The starting design was a 112-residue nanobody set against the strands and neighbouring loops of a DUF2283 domain-containing protein from a Candidatus Pacearchaeota archaeon.

Target sequence: MNGPIDIHYDPEGDLLEILFKESPSDGYSEEIEPGVFIHRSEEDNEIYGIGIISFRKRPQVLKEILNRVNVDLPLDIIGR

Starting nanobody: EVQLVESGGGLVQAGGSLRLSCVASGIDSDIPVVAWYRQPPGNERDWVATIVRDPTYHADSVKGRFTVSRDNAKNTLYLQMNSLEPEDTATYYCWDDDTDIWGQGTLVTVSS

A model of the two together, with the target as the first chain:
Amino acid sequence: MNGPIDIHYDPEGDLLEILFKESPSDGYSEEIEPGVFIHRSEEDNEIYGIGIISFRKRPQVLKEILNRVNVDLPLDIIGR
Amino acid sequence: EVQLVESGGGLVQAGGSLRLSCVASGIDSDIPVVAWYRQPPGNERDWVATIVRDPTYHADSVKGRFTVSRDNAKNTLYLQMNSLEPEDTATYYCWDDDTDIWGQGTLVTVSS
Repeated sequence: MNGPIDIHYDPEGDLLEILFKESPSDGYSEEIEPGVFIHRSEEDNEIYGIGIISFRKRPQVLKEILNRVNVDLPLDIIGR
Repeated sequence: EVQLVESGGGLVQAGGSLRLSCVASGIDSDIPVVAWYRQPPGNERDWVATIVRDPTYHADSVKGRFTVSRDNAKNTLYLQMNSLEPEDTATYYCWDDDTDIWGQGTLVTVSS
């Protein structure tokens, strides 16, 4: 189940999306703070990604959400 | 200045469908991030769905039943609500993250 982290920033929409694993065929989202989202698989409710809208207004949020959701992953692309 | 006006709410029977509109003025076309929230009677406001440009995010409770979309030519955000349930009864609001502006809301009542 291990795969490379996929990071995508859409400058026109100002949306940062990070996938920790392959997107499931069926998923849903939770808004954990205004404009900050966790994406989960409907099948097992595991987190597969995050989304941050209006990223230019809240760049520090990336570190915060990675710490909150990514305790078990060895990948720390901002700190490295 | 940004203004958001919701419309399309009303009384509908369970199992029915309704389409809400949110017309925006004063929003730059480059950053049109708008979301739908709802406030059931006597409860807190809940997030429903968000659209950026192409990606759409939906809360688990409405996924598969509600679809958010946008008509850029009309600066209008839509919420298509299908298979409505009495628990969907709420005042529905649209919100612009960039300006932190809310609309005044449109009431949806789903009767059993």

Numbering ran sequentially along each chain, not by an antibody scheme. The structures, and whether each replacement strengthened, weakened or preserved binding, were computed rather than measured.

CDR2 supplied much of the interface, covering target L15, F37 and I53, reaching the acidic target residues D10, E12 and E17, and pairing backbone to backbone with target S29. The framework lay along the target from D26 to E31, while CDR3 met target I53, S54, K57 and R58. Each design was compared with the baseline, the best design up to that point.

The first design combined P55R in CDR2 with D97Y in CDR3. P55 had rested on target L15; D97 had touched target I53, hydrogen-bonded to S54 and formed a salt bridge with R58. Predicted affinity rose, and both replacements entered the baseline. R55 kept target L15 and added a salt bridge to E17, while Y97 lay against target P34, G35 and I53 and hydrogen-bonded to E31. Each joined nonpolar packing to a polar bond, so either could have supplied the gain.

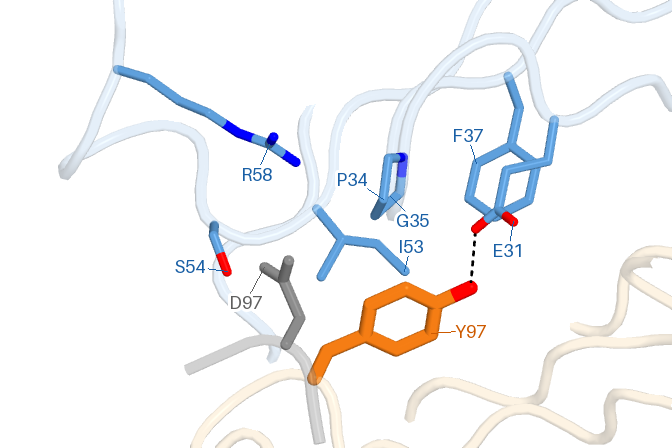
D97Y, with the old side chain gray, the new one orange, and target residues including E31, P34 and I53 blue. Here and below, any dashes link polar atoms that lie close in one sampled model; the text follows the consensus of the predictions, so the two can differ.

Y57V and A59N both altered CDR2. Y57 had hydrogen-bonded to target E17 and contacted S29, F37 and H39, whereas A59 only grazed target Y28 and S29. The result was a large predicted loss. Neither new residue could be placed reliably, so contacts offered no explanation, though valine may have been too short to fill the tyrosine's place.

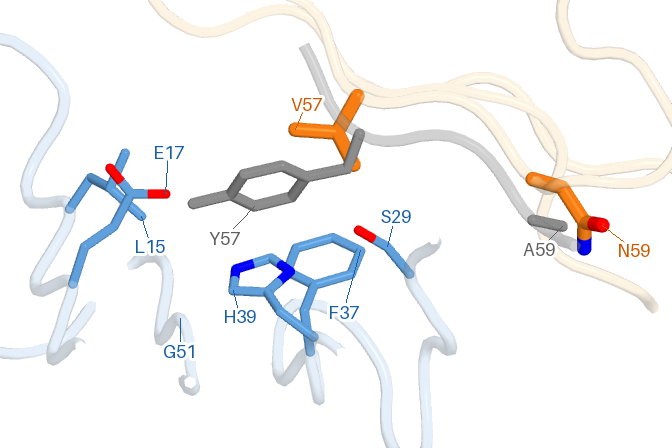
Y57V and A59N, with target E17, S29, F37 and H39.

R53Y and Y97L replaced the arginine salt-bridged to target D10 and E12 and the tyrosine bonded to target E31. Predicted affinity fell sharply. Y53 touched only target E12, and L97 retained target P34, G35 and I53 without the hydrogen bond. A bulky ring may have suited the acidic loop poorly, or leucine may have been a poor substitute for a flat ring.

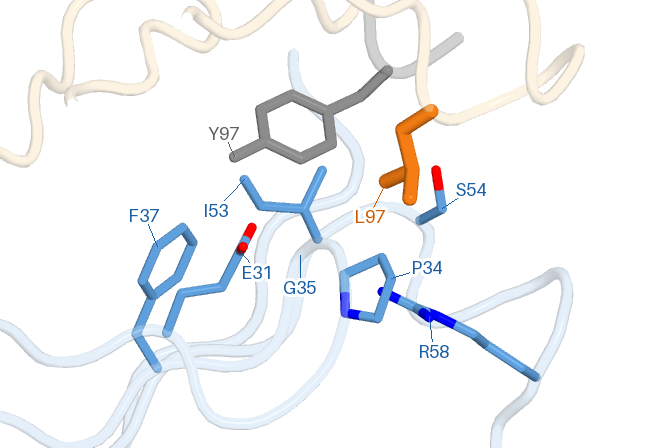
Y97L beside target E31, P34, G35 and I53.

R55M and Y97H changed the residues bonded to target E17 and E31, respectively. The pair was predicted to be very harmful. M55 held only target L15, and H97 merely brushed the tyrosine's patch. Losing the charge opposite target E17 and loosening the CDR3 packing were both plausible causes.

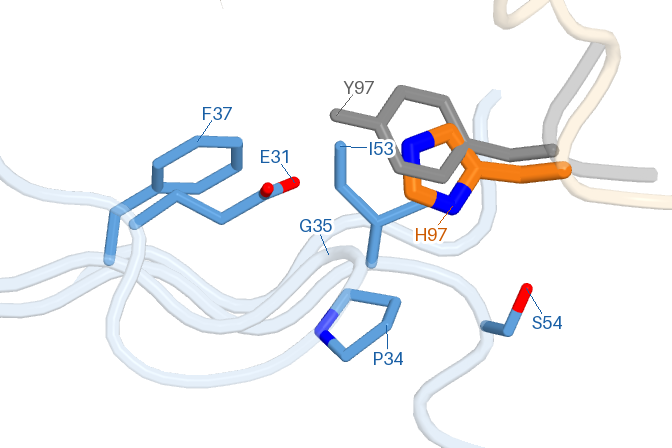
Y97H near target E31, P34, I53 and S54.

V33T in CDR1 came with T50Y in CDR2, where the old residues had touched target I53 and F37, respectively. A large predicted loss followed. T33 added target G13 and Y50 added target I53, but binder V52 lost its hold on I53. The much larger residue at 50 may have crowded its neighbours.

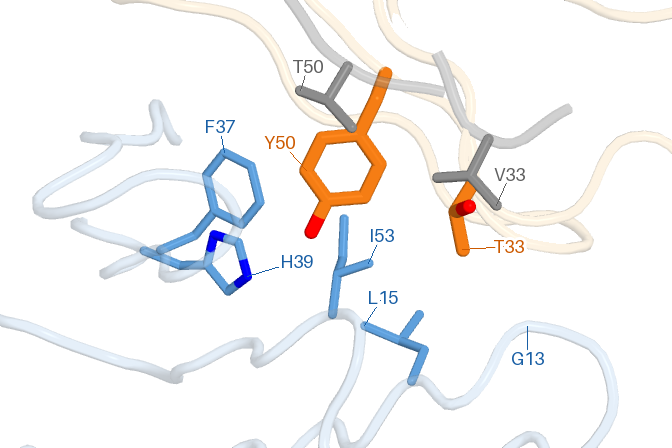
T50Y and V33T, with target G13, F37 and I53.

V33A and H58Y replaced the valine against target I53 and the CDR2 histidine whose backbone paired with target S29. They were predicted to be helpful and joined the baseline. A33 still touched target I53 and Y58 kept the backbone bond, so the contacts did not explain the improvement.

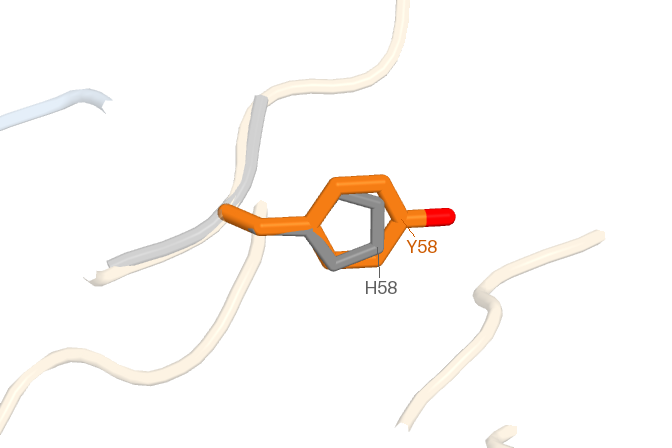
H58Y, with no target residue close enough to draw.

R53N and Y57T shortened the arginine paired with target D10 and E12 and the tyrosine contacting target E17, F37 and H39. Predicted affinity dropped steeply. N53 hydrogen-bonded to target D10 and touched E12, but T57 only skimmed target S29, and binder Y58 lost its backbone bond. As with valine, a short branched residue at 57 probably left the target strands poorly covered.

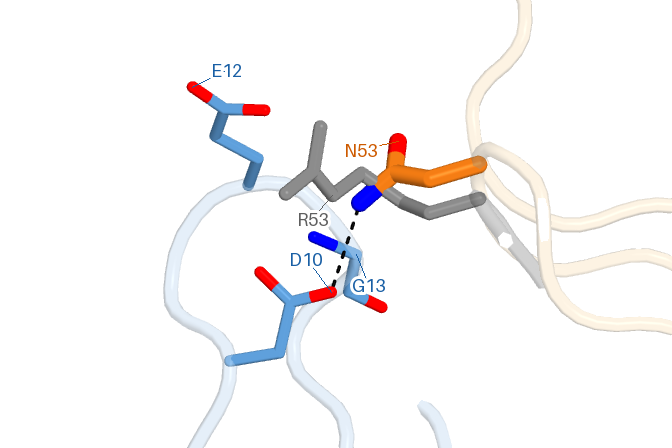
R53N beside target D10, E12 and G13.

P32N in CDR1 was paired with Y97H. P32 had made faint contact with target E12 and G13, while Y97 had engaged target E31, P34, G35 and I53. The combination was predicted to be harmless, and the baseline stayed. N32 hydrogen-bonded to the backbone of target G13; H97 touched target I53 and bonded to S54. These bonds may have offset the lost tyrosine contacts, or R55M may have been the main problem in the earlier histidine design.

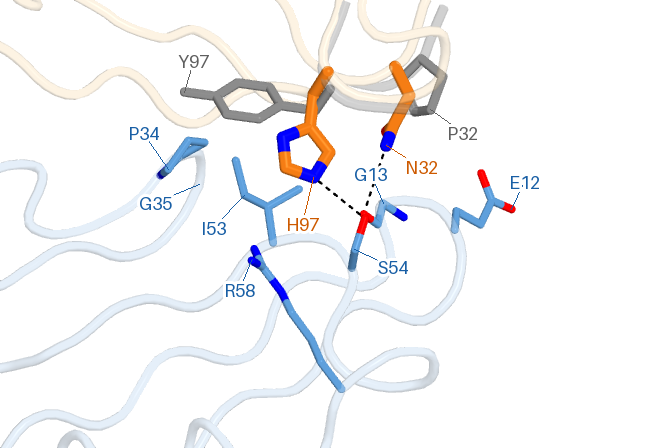
Y97H and P32N, with target G13, I53 and S54.

T50I and Y97F removed hydroxyls from the threonine against target F37 and the tyrosine bonded to target E31. The predicted loss was large. I50 stayed on target F37, while F97 spread over target P34, G35, I53, S54 and R58 without the E31 bond. Either replacement could have been responsible, although enlarging position 50 had again accompanied a loss.

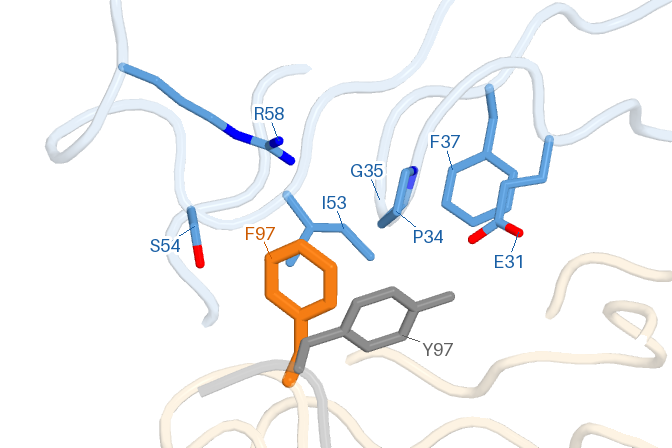
Y97F among target E31, P34, I53 and R58.

D28T changed a CDR1 residue with no lasting target contact, and Y57L changed the tyrosine on target E17, F37 and H39. Predicted affinity held about level, and neither was kept. T28 remained uninvolved; L57 gave up the bond to target E17 but still covered F37 and H39. That packing therefore seemed more important than the hydroxyl.

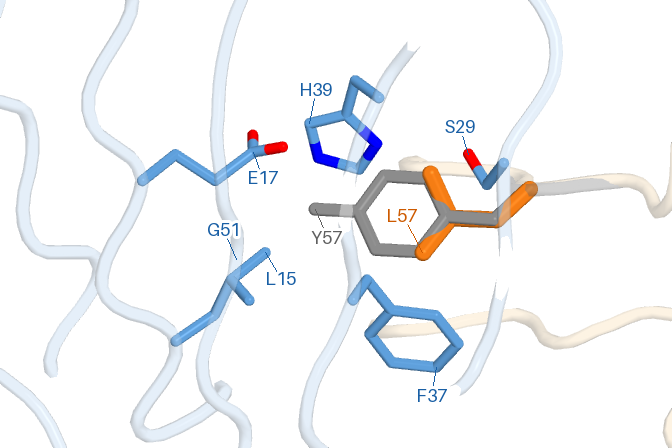
Y57L facing target E17, F37 and H39.

P32A and Y58F replaced the proline grazing target E12 and G13 and the tyrosine backbone-paired with target S29. Little changed in predicted affinity, so the baseline stood. Both new residues reproduced the old contacts, suggesting that neither the proline ring nor this hydroxyl was needed.

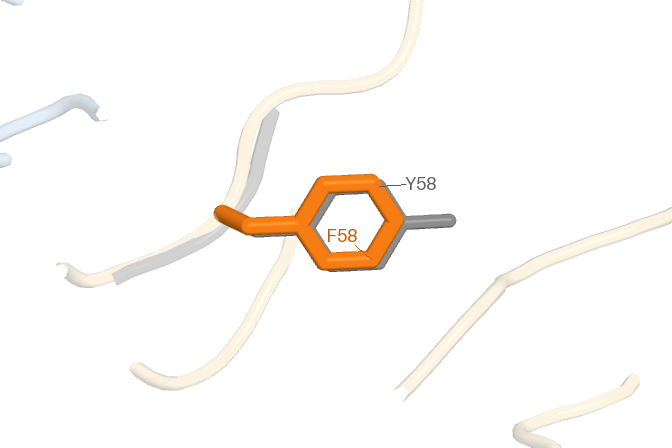
Y58F, with no target residue near enough to show.

R53G removed the side chain salt-bridged to target D10 and E12, and D100E lengthened a CDR3 residue without a stable target partner. This brought a predicted gain, and both were carried forward. G53 scarcely reached target D10, E100 still had no partner, and binder R55 gained contact with target H8. The salt bridges were evidently dispensable. Glycine may have let CDR2 settle more comfortably, but its effect was not separated from that of D100E.

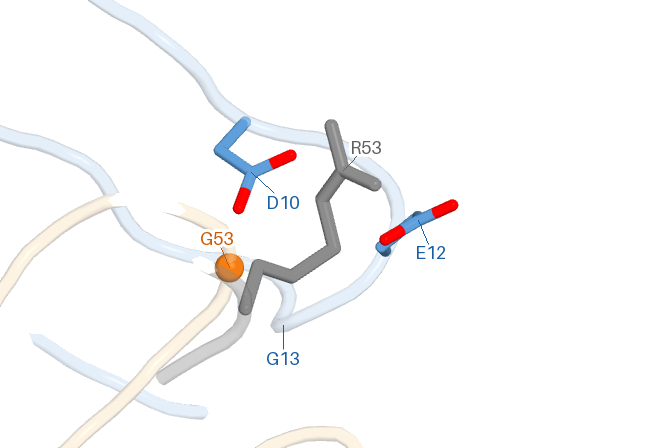
R53G next to target D10, E12 and G13.

D28T and D54G removed acidic side chains from CDR1 and CDR2, neither in steady contact with the target. They were predicted to be harmless but were not adopted. T28 stayed clear, G54 brushed target D10, and binder R55 lost target H8, suggesting that this contact mattered little.

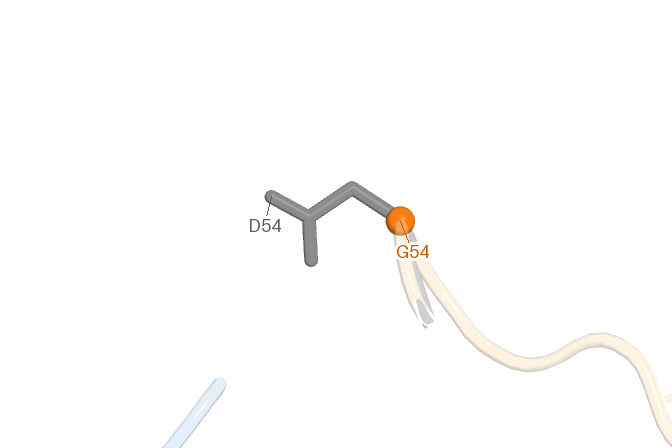
D54G, with no target residue within drawing range.

A59K and Y97F replaced the alanine near target Y28 and S29 and the tyrosine bonded to target E31. Predicted affinity was essentially unchanged, as was the baseline. K59 remained peripheral, and F97 lay on target G35 and I53. Unless lysine compensated, the hydroxyl at 97 was optional, which pointed toward T50I in the earlier phenylalanine design.

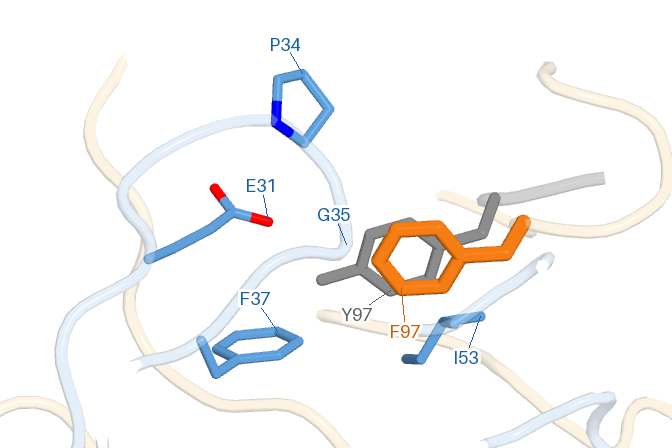
Y97F with target E31, G35 and I53.

Y57H and Y58F altered adjacent tyrosines, the first against target E17, F37 and H39, the second backbone-paired with target S29. Predicted affinity fell. Both new residues preserved those contacts, although binder R55 packed less against target E17 and binder D30 approached the like-charged target E12. Since Y58F had been tolerated before, the smaller, more polar histidine was the likelier cause.

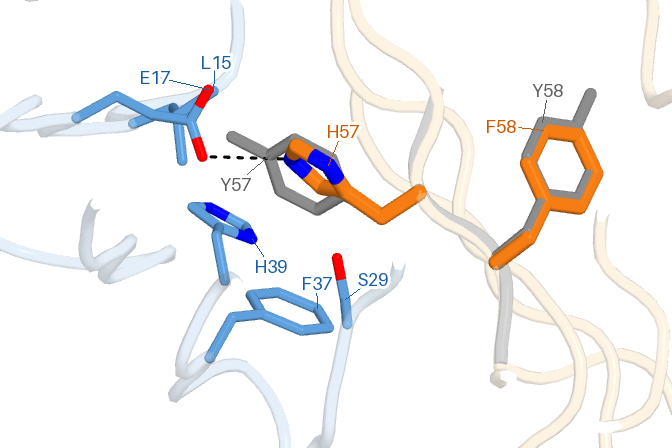
Y57H and Y58F, with target E17, S29, F37 and H39.

Y58R and Y97G replaced the tyrosine paired with target S29 and the one spanning target E31, P34, G35 and I53. The design was predicted to be strongly harmful to binding. R58 maintained the backbone bond, but G97 only grazed target S54. Uncovering the CDR3 patch probably explained much of the loss, though arginine could have contributed.

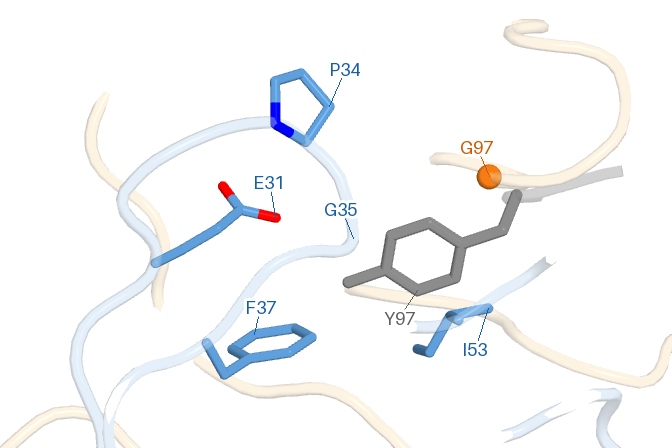
Y97G beside target E31, P34, G35 and I53.

T50I and V52L enlarged the threonine on target F37 and the valine between target G13, L15 and I53. Predicted affinity fell far below the baseline. I50 retained target F37 and L52 retained L15 and I53, but binder R55 lost target H8 and L15, and binder Y57 lost target F37. The extra bulk appeared to lift neighbouring CDR2 residues off the surface.

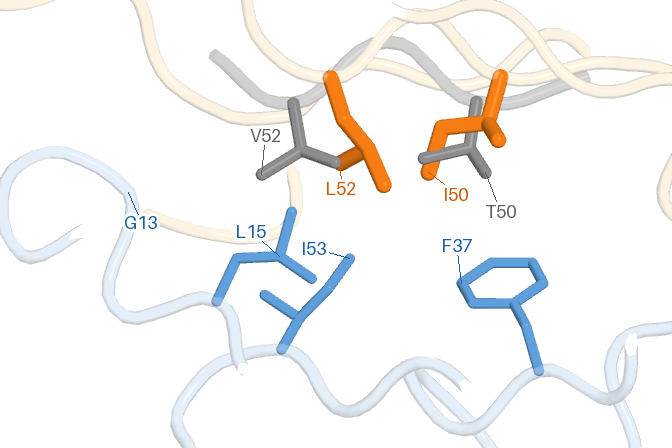
V52L and T50I, with target G13, L15, F37 and I53.

The best design overall carried V33A, R53G, P55R, H58Y, D97Y and D100E. It showed a large predicted gain over the start, with a confidently modelled interface.

Final nanobody: EVQLVESGGGLVQAGGSLRLSCVASGIDSDIPAVAWYRQPPGNERDWVATIVGDRTYYADSVKGRFTVSRDNAKNTLYLQMNSLEPEDTATYYCWDYDTEIWGQGTLVTVSS

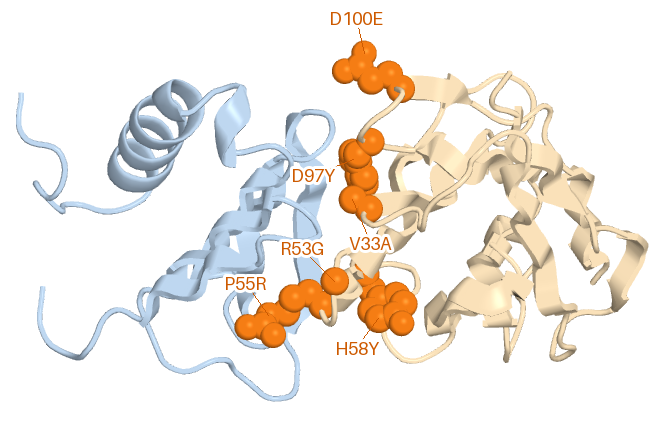
The final complex, with the target pale blue, the binder pale orange and side chains that differ from the start as orange spheres.

The predictions favored a binder that covered target L15, F37 and I53 closely without crowding them. In CDR2, that meant modest side chains at T50 and V52, a long positive one at 55 to reach target E17, and tyrosine or leucine at 57 over target F37 and H39. Position 58 paired with target S29 through its backbone and accepted tyrosine or phenylalanine, while alanine sufficed at 33 and glycine at 53. In CDR3, a ring at 97 was favored near target G35 and I53, with phenylalanine and histidine matching tyrosine only in some combinations. Binder Y37, W47 and D98 also supported the interface but were never varied.

Because replacements came in pairs, these individual preferences remained inferences. The predictions argued against extra bulk at 50, alone or possibly compounded at 52, against short branched residues or histidine at 57, and against removing the charge at 55 or the ring at 97.